Biochemist: An arginine juts from one helix of our target, an antitoxin from Actinomycetes, beside a run of nonpolar side chains.

The target sequence is: MSEPASFTPRPRASKRHTPSFDTDNFLRELDVITRRVERVTGVPAETFNADCPEYDSACMMIIRLAGFLEREAYAPYMDALSSVEKRALRTARNIAAHSGYQSMDDKLLWTAVTRNVPDMIERLRTAVQADR

The starting minibinder, 69 residues long, is: MSYVEKALEEMGGAAEILFAALAKAPDKVIKDAIKDVGKELGIESEDDMKEFVKLFKKNIDEEASFEDQ

Folding the sequences together gives this model.
């Protein structure tokens, strides 16, 4: 009787848990989100709506943040977000996947991205930088 | 303030993300998502959960109507 090949593939050897390549990559992704937040902030709240190109950027920033929760390489840093913040990100992504990316309320999306996402980004950045 | 009100306040920025995602969603989607959040916040009793859902939905409606005067 022979064993099937590769029952438990060995994970690629990671350098402890925070290889410098992965942390540099994460910081670059955080920088992209920061620049996009700045562009959204430049749109007055009362003119922000689903027809604005910045609306799609705002939606995608929420989706990118939620996507970090799926990245094994970023897992050591994700405790910088609270458990309810992580739940909220997953919920927003699930709704967008089922209802379409323009399903979010435009004024509430503006508020979330301009008032609340920057604090999340800075907590993540601090966690990554402390580990470098 | 009540346990439920304190839980809502401790959501912080998570509340704003959920408001944006849920404001135009069907009522069942809103209720299911809020119950999951309430469990994450440690709301255990059925009565407290019903109050949390009610309070959260009220805050969605207030936030969605806030910008126009």
């Amino acid at each position: 009787m022979s064993e099937p090949a590769s029952f438990t593939p060995r994970p690629r050897a990671s350098k402890r848990h925070t290889p410098s390549f992965d942390t540099d990559n994460f910081l670059r992704e955080l920088d992209v989100i920061t620049r996009r937040v700045e562009r959204v902030t430049g749109v007055p709240a009362e003119t922000f709506n689903a027809d604005c190109p910045e609306y799609d950027s705002a939606c995608m920033m929420i989706i990118r943040l939620a996507g970090f929760l799926e990245r094994e390489a970023y897992a050591p840093y994700m405790d910088a977000l609270s458990s309810v913040e992580k739940r909220a990100l997953r919920t927003a992504r699930n709704i967008a996947a089922h209802s379409g990316y323009q399903s979010m309320d435009d004024k509430l999306l503006w508020t979330a991205v301009t008032r609340n996402v920057p604090d999340m980004i800075e907590r993540l950045r601090t966690a990554v930088q402390a580990d470098r | 303030m009540s346990y439920v009100e304190k839980a809502l306040e401790e959501m912080g920025g998570a509340a704003e993300i959920l408001f944006a995602a849920l404001a135009k969603a069907p009522d069942k989607v809103i209720k299911d998502a809020i119950k999951d959040v309430g469990k994450e916040l440690g709301i255990e009793s059925e009565d407290d959960m019903k109050e949390f859902v009610k309070l959260f939905k009220k805050n969605i409606d207030e936030e969605a109507s806030f910008e126009d005067q």

Structural biologist: Every structure and outcome here is computed, with no measured affinity behind it. Swaps are always in the binder, and each variant is built on and compared with the baseline, the best design so far.

Biochemist: Take Ala14→Leu + Ile17→Lys + Val37→Thr. In helix 2, Ala14 touches target Val84 and Glu85, and Ile17 touches target Ala88, Leu89 and Met120. Val37, in helix 3, grazes target Val84 and Arg87. Gain, loss or neutral?

Structural biologist: A large predicted loss, with no reliable placement for the binder. Burying lysine among nonpolar residues is a plausible cause, but the swaps aren't separated.

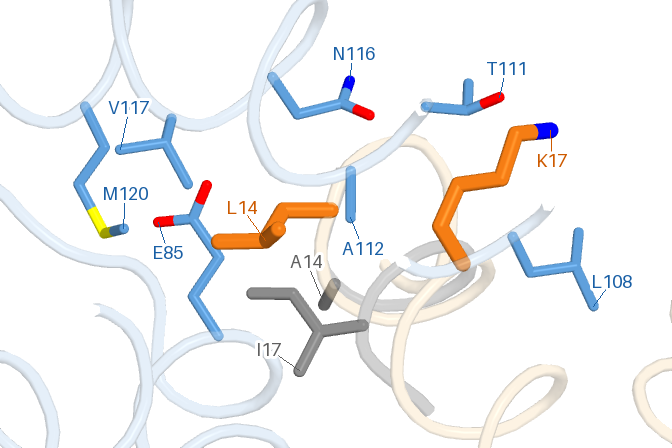
Ile17→Lys + Ala14→Leu near target Glu85 and Met120, with old side chains gray, new ones orange and target residues blue. Each close-up shows one of several predicted models, with close polar atoms joined by dashes; the text follows the consensus of the predictions, so the two can differ.

Biochemist: Phe19, in helix 2, rests on target Leu108. Which way, if any, would Phe19→Tyr move binding?

Structural biologist: Upward in the prediction, making this the baseline. Tyrosine only brushes Leu108, so the contacts don't explain the gain.

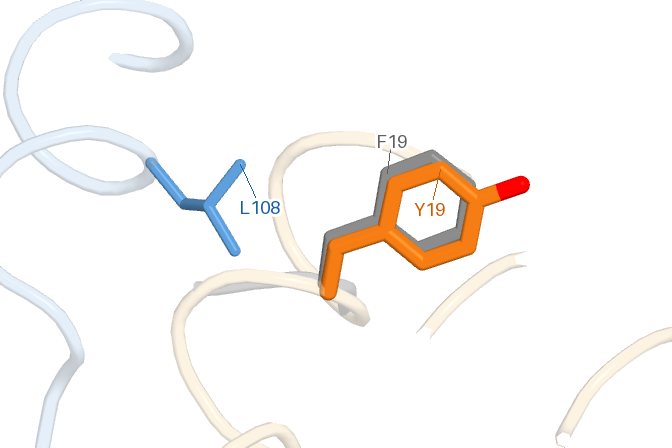
Phe19→Tyr beside target Leu108.

Biochemist: Ala14→Leu + Ala21→Glu + Lys24→Met revisits Ala14 and changes helix 2's contact with target Ala92 and a loop's with target Asp105. Is it a poorer binder?

Structural biologist: Yes, predicted to be far poorer, without a convincing complex. Larger side chains may not fit where the alanines sit.

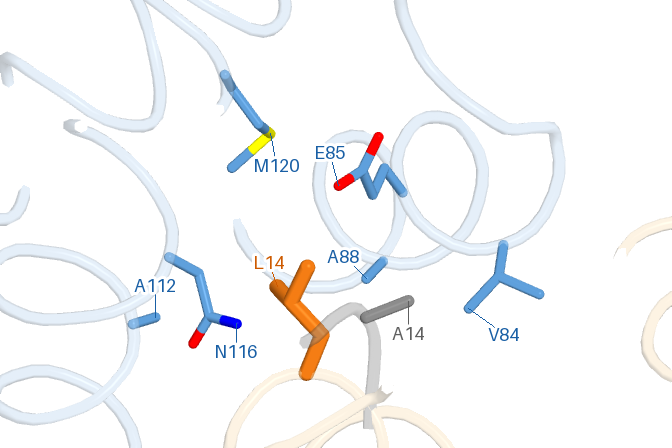
Ala14→Leu with target Val84, Glu85 and Ala88.

Biochemist: Ala14→Gly alone removes the methyl against target Val84 and Glu85. How would you label it?

Structural biologist: A large computed loss. Glycine scarcely reaches target Glu85 and Ala88. It probably sacrifices both close packing and helix stability.

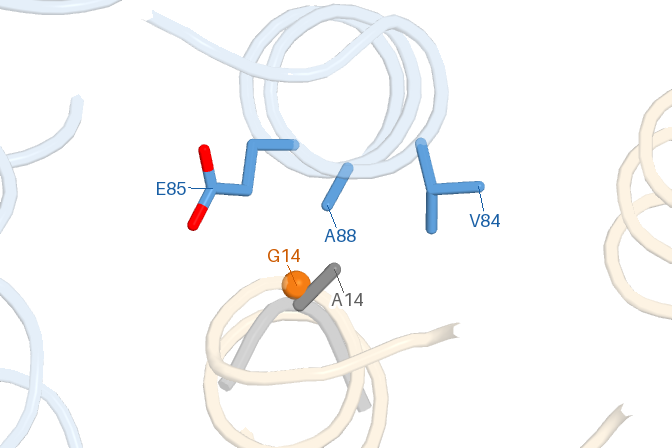
Ala14→Gly with target Val84, Glu85 and Ala88.

Biochemist: Met11, in helix 1, touches target Val84. Ala20, in helix 2, meets target Leu108 and Leu109 and shares a backbone hydrogen bond with target Asp105. Where does Met11→Leu + Ala20→Val send binding?

Structural biologist: Downward, as modelled. Leu11 keeps its contact, while Val20 adds target Met104 but loses the hydrogen bond. Branched valine may push the backbones apart.

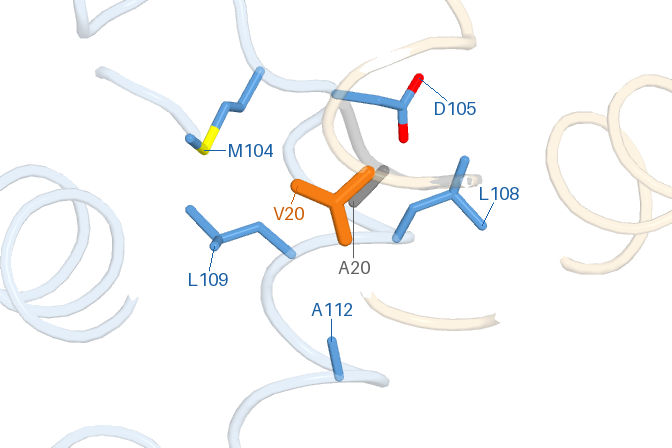
Ala20→Val among target Met104, Asp105, Leu108 and Leu109.

Biochemist: In the baseline's helix 2, Ile17 touches target Ala88 and Met120, and Leu18 touches target Ala88 and Thr91. Is Ile17→Thr + Leu18→Lys poorer?

Structural biologist: Yes, much poorer by prediction, with no dependable docking. Making both positions polar likely spoils a hydrophobic face.

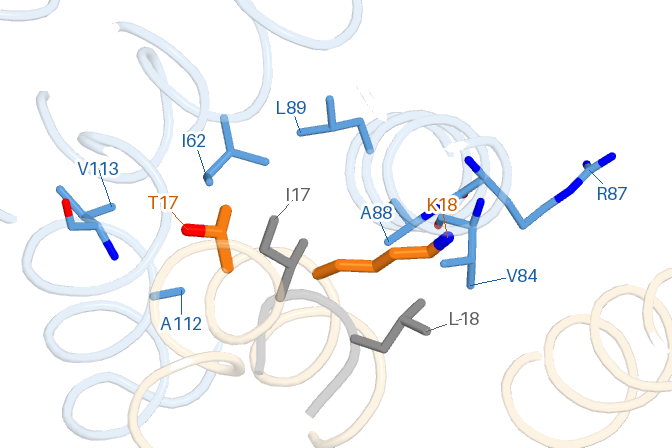
Ile17→Thr + Leu18→Lys laid onto the baseline's pose, with target Arg87, Ala88 and Leu89.

Biochemist: Ala64, in helix 4, just reaches target Leu108. Is Ala64→Arg a gain, a loss or neutral?

Structural biologist: Neutral in the model, so it isn't kept. Arginine lies against Leu108 and forms a salt bridge with target Asp105, perhaps only repaying the cost of immobilizing it.

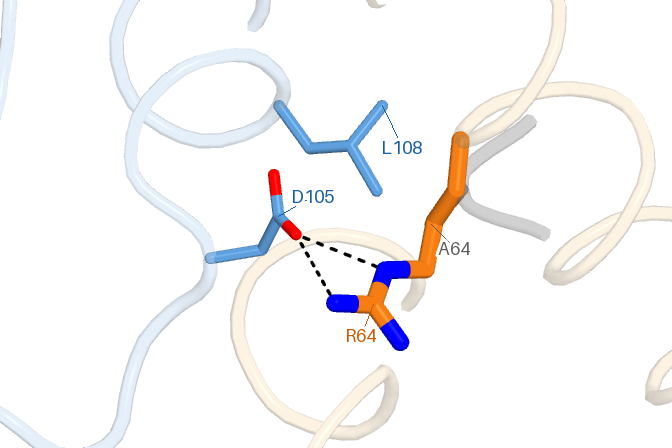
Ala64→Arg with target Asp105 and Leu108.

Biochemist: Ala14→Arg + Lys24→Glu changes the alanine on target Val84 and Glu85 and the lysine on target Asp105. Which direction does binding take?

Structural biologist: Steeply downward in the prediction, and no clear arrangement emerges. Arginine may crowd the interface, and glutamate may repel Asp105.

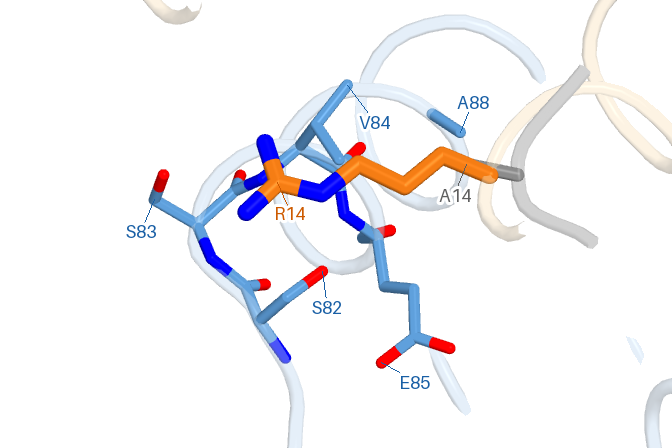
Ala14→Arg laid onto the baseline's pose, with target Val84 and Glu85.

Biochemist: Ile17→Val + Leu22→Phe alters helix 2 where the isoleucine meets target Ala88 and Met120 and the leucine meets target Ile95. A poorer binder?

Structural biologist: Yes, expected to be far poorer, with its position uncertain. Both swaps stay hydrophobic, which suggests that shape matters too.

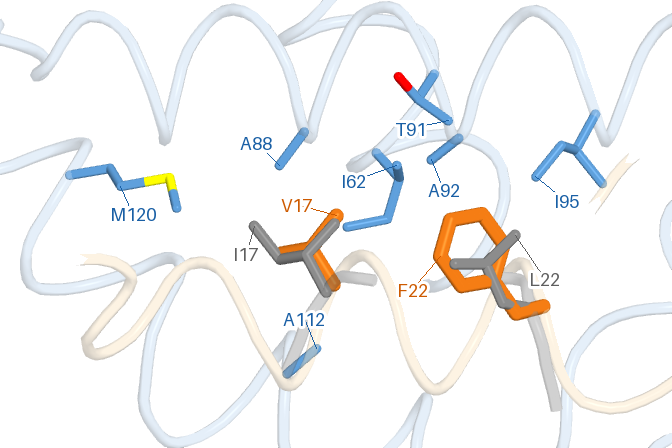
Ile17→Val + Leu22→Phe with target Ala88, Ile95 and Met120.

Biochemist: Leu41, in helix 3, sits on target Val84, and Glu63, in helix 4, skims target Leu108. What label does Leu41→Tyr + Glu63→Asp get?

Structural biologist: A large predicted loss. Both new residues touch those same partners, though binder Glu40 loses target Ser83. That hardly explains such a drop.

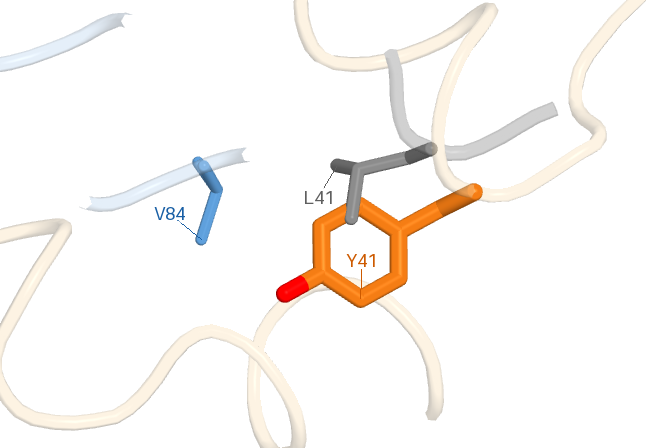
Leu41→Tyr beside target Val84.

Biochemist: Ile17→Phe alone puts a ring at the contact with target Ala88 and Met120. Does binding move?

Structural biologist: Sharply downward, as computed. The ring leaves Ala88 and touches target Ile62, Leu89, Ala112, Asn116, Val117 and Met120, while binder Ala21 gains target Ile95. Touching more needn't mean fitting better, and the bulk may disturb how helix 2 sits.

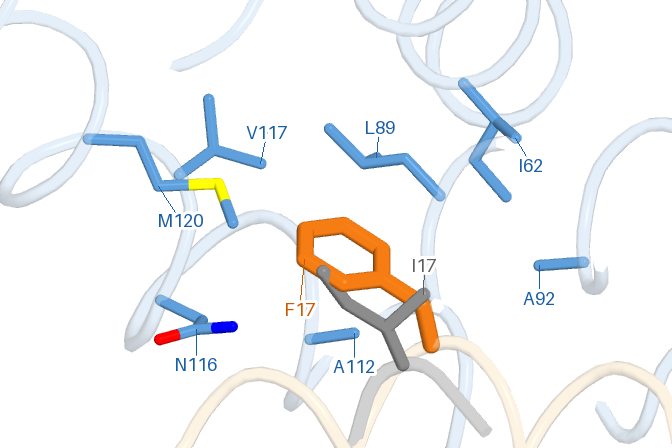
Ile17→Phe among target Ile62, Leu89, Ala112 and Met120.

Biochemist: Leu18 lies against target Ala88 and Thr91. Is Leu18→Glu poorer than the baseline?

Structural biologist: Yes, far poorer in the prediction, with no trustworthy pose. A carboxylate would presumably shed water there with little compensation.

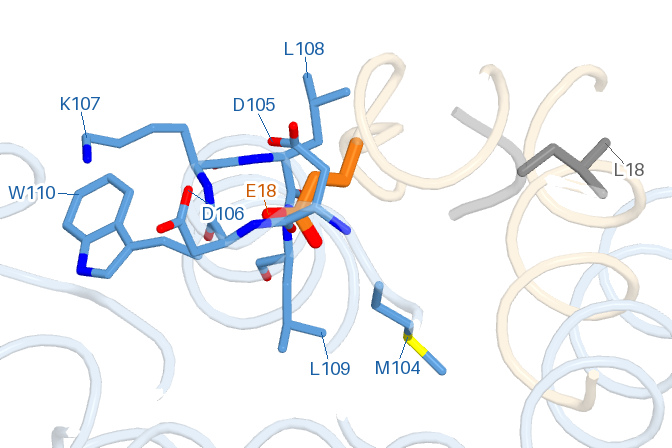
Leu18→Glu laid onto the baseline's pose, with target Met104, Asp105 and Leu108.

Biochemist: Glu40, in helix 3, touches target Ser83 and forms a salt bridge with that jutting target arginine, Arg87. Gain, loss or neutral for Glu40→Lys?

Structural biologist: A large modelled loss. Lysine puts positive charge near Arg87, so repulsion is likely. Elsewhere, binder Glu16 gains target Thr111, and binder Lys24 loses target Asp105.

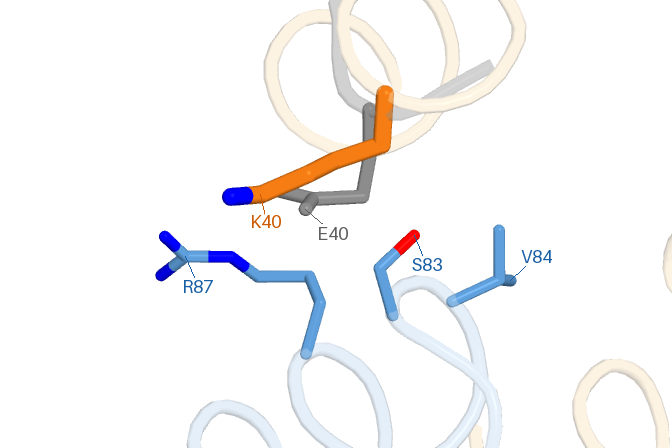
Glu40→Lys with target Ser83, Val84 and Arg87.

Biochemist: Glu40→Val replaces the same salt-bridging residue. Which way does binding go?

Structural biologist: Upward by prediction, and it becomes the baseline. Valine nestles against target Ser83, Val84 and Arg87. Arginine's stem is hydrocarbon, and packing there and on Val84 may be worth more than a salt bridge competing with water.

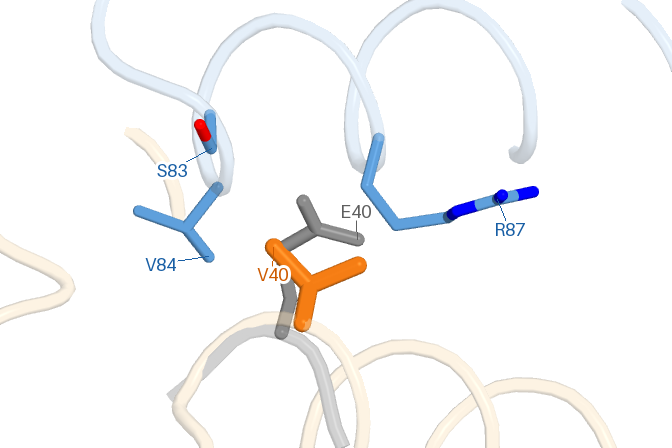
Glu40→Val with target Ser83, Val84 and Arg87.

Biochemist: The loop's Lys24 leans on target Asp105. Is Lys24→Asn poorer?

Structural biologist: No, predicted to be equivalent, and lysine stays. Asparagine hydrogen-bonds to the backbone of target Ser103, apparently an even trade.

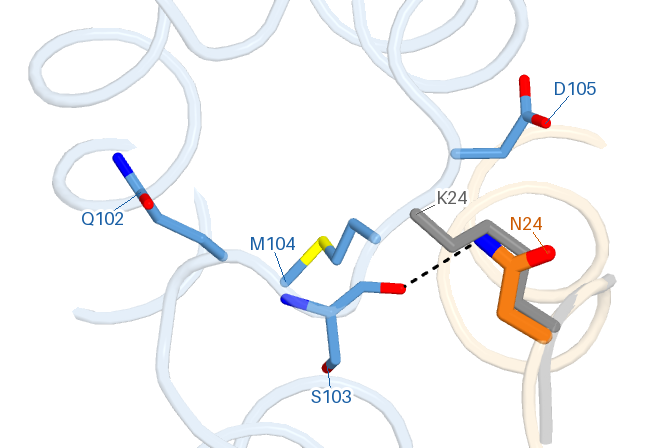
Lys24→Asn near target Ser103 and Asp105.

Biochemist: Ala14 touches target Val84 and Glu85, Ile17 target Ala88 and Met120, and Leu41 target Val84. Your label for Ala14→Met + Ile17→Val + Leu41→Tyr?

Structural biologist: A large computed loss. Met14 reaches target Glu85, Leu89 and Met120, Val17 moves to target Ile62 and Ala112, and Tyr41 keeps Val84. Helix 2 may be shifting to accommodate methionine, though no single swap can be blamed.

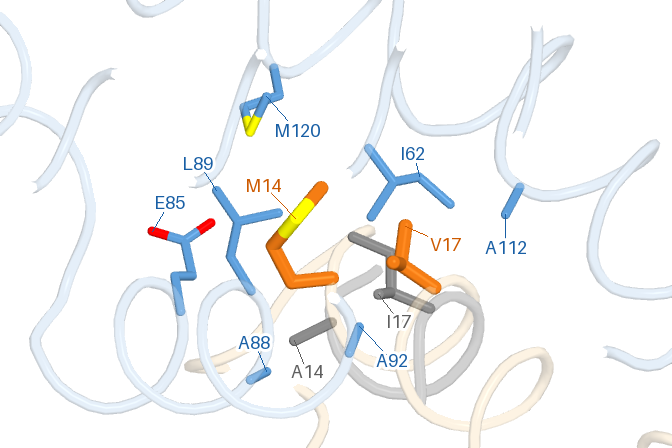
Ile17→Val + Ala14→Met with target Ile62, Glu85, Leu89 and Met120.

Biochemist: In helix 3, Ile30 has no consistent target contact and Ala33 grazes target Thr91. Glu67, in helix 4, touches target Lys107. Where does Ile30→Gln + Ala33→His + Glu67→Ala take binding?

Structural biologist: Upward, as modelled, and all three carry forward. His33 hydrogen-bonds to Thr91 and rests against it and target Asn94. Ala67 keeps Lys107, and Gln30 finds no steady partner. Binder Leu22 gains Thr91 as binder Val29 loses target Ile95. Histidine plausibly suits that polar patch, but its contribution isn't isolated.

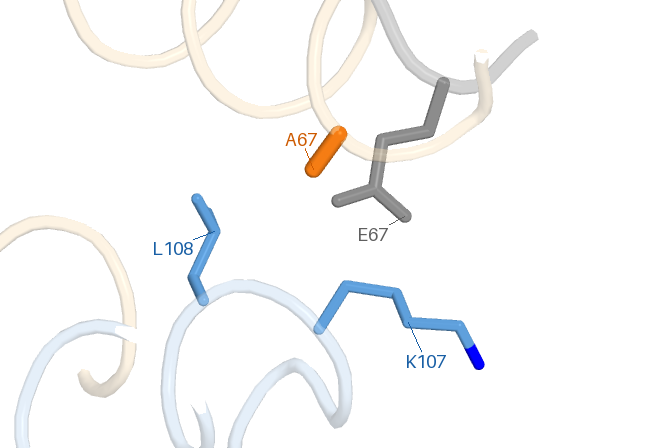
Glu67→Ala beside target Lys107 and Leu108.

Biochemist: Met11 rests on target Val84, and Asp68, in helix 4, brushes target Lys107. Is Met11→Leu + Asp68→His poorer?

Structural biologist: No, it is predicted to bind better, and both are kept. Leu11 only skims Val84, while His68 hydrogen-bonds to target Asp105 and presses against it and Lys107. Replacing an acid with a hydrogen-bond donor near Asp105 may help, though neither swap appears alone.

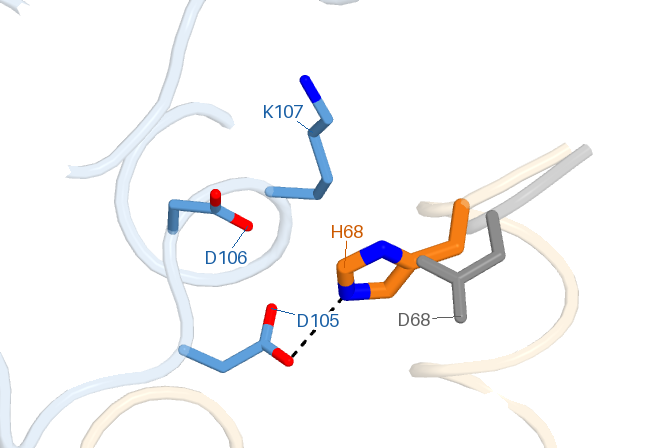
Asp68→His with target Asp105, Asp106 and Lys107.

Biochemist: Which design comes out best overall?

Structural biologist: That one, predicted to bind far better than the start, with a confidently modelled interface. It carries Met11→Leu + Phe19→Tyr + Ile30→Gln + Ala33→His + Glu40→Val + Glu67→Ala + Asp68→His.

Its sequence is: MSYVEKALEELGGAAEILYAALAKAPDKVQKDHIKDVGKVLGIESEDDMKEFVKLFKKNIDEEASFAHQ

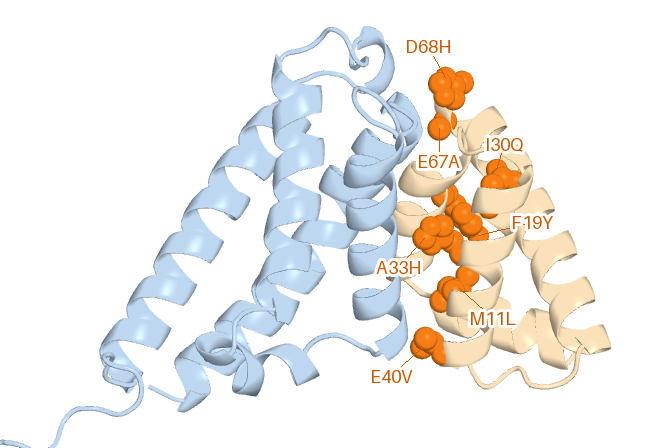
The final complex, with the target pale blue, the binder pale orange and side chains that differ from the start as orange spheres.

Biochemist: So what does this target want from a binder?

Structural biologist: The predictions favor a closely fitted, largely nonpolar face on helix 2. That means alanine at binder positions 14, 20 and 21, with position 20's backbone bonded to target Asp105, and aliphatic Ile17, Leu18 and Leu22 covering target Ala88, Thr91, Ile95 and Met120. Single swaps support the choices at 14, 17 and 18; the others rest on combined swaps.

Around that core, they favor tyrosine at 19 and valine at 40, the latter against target Val84 and Arg87, with binder Leu41 alongside. Histidines at 33 and 68 belong to favored combinations, and in the final model they hydrogen-bond to target Asn94 and Asp105, respectively.

They argue against glycine at 14, phenylalanine at 17, negative charge at 18 and positive charge at 40. Bulk at 14 and polar side chains at 17 also look best avoided, although those appear only alongside other swaps.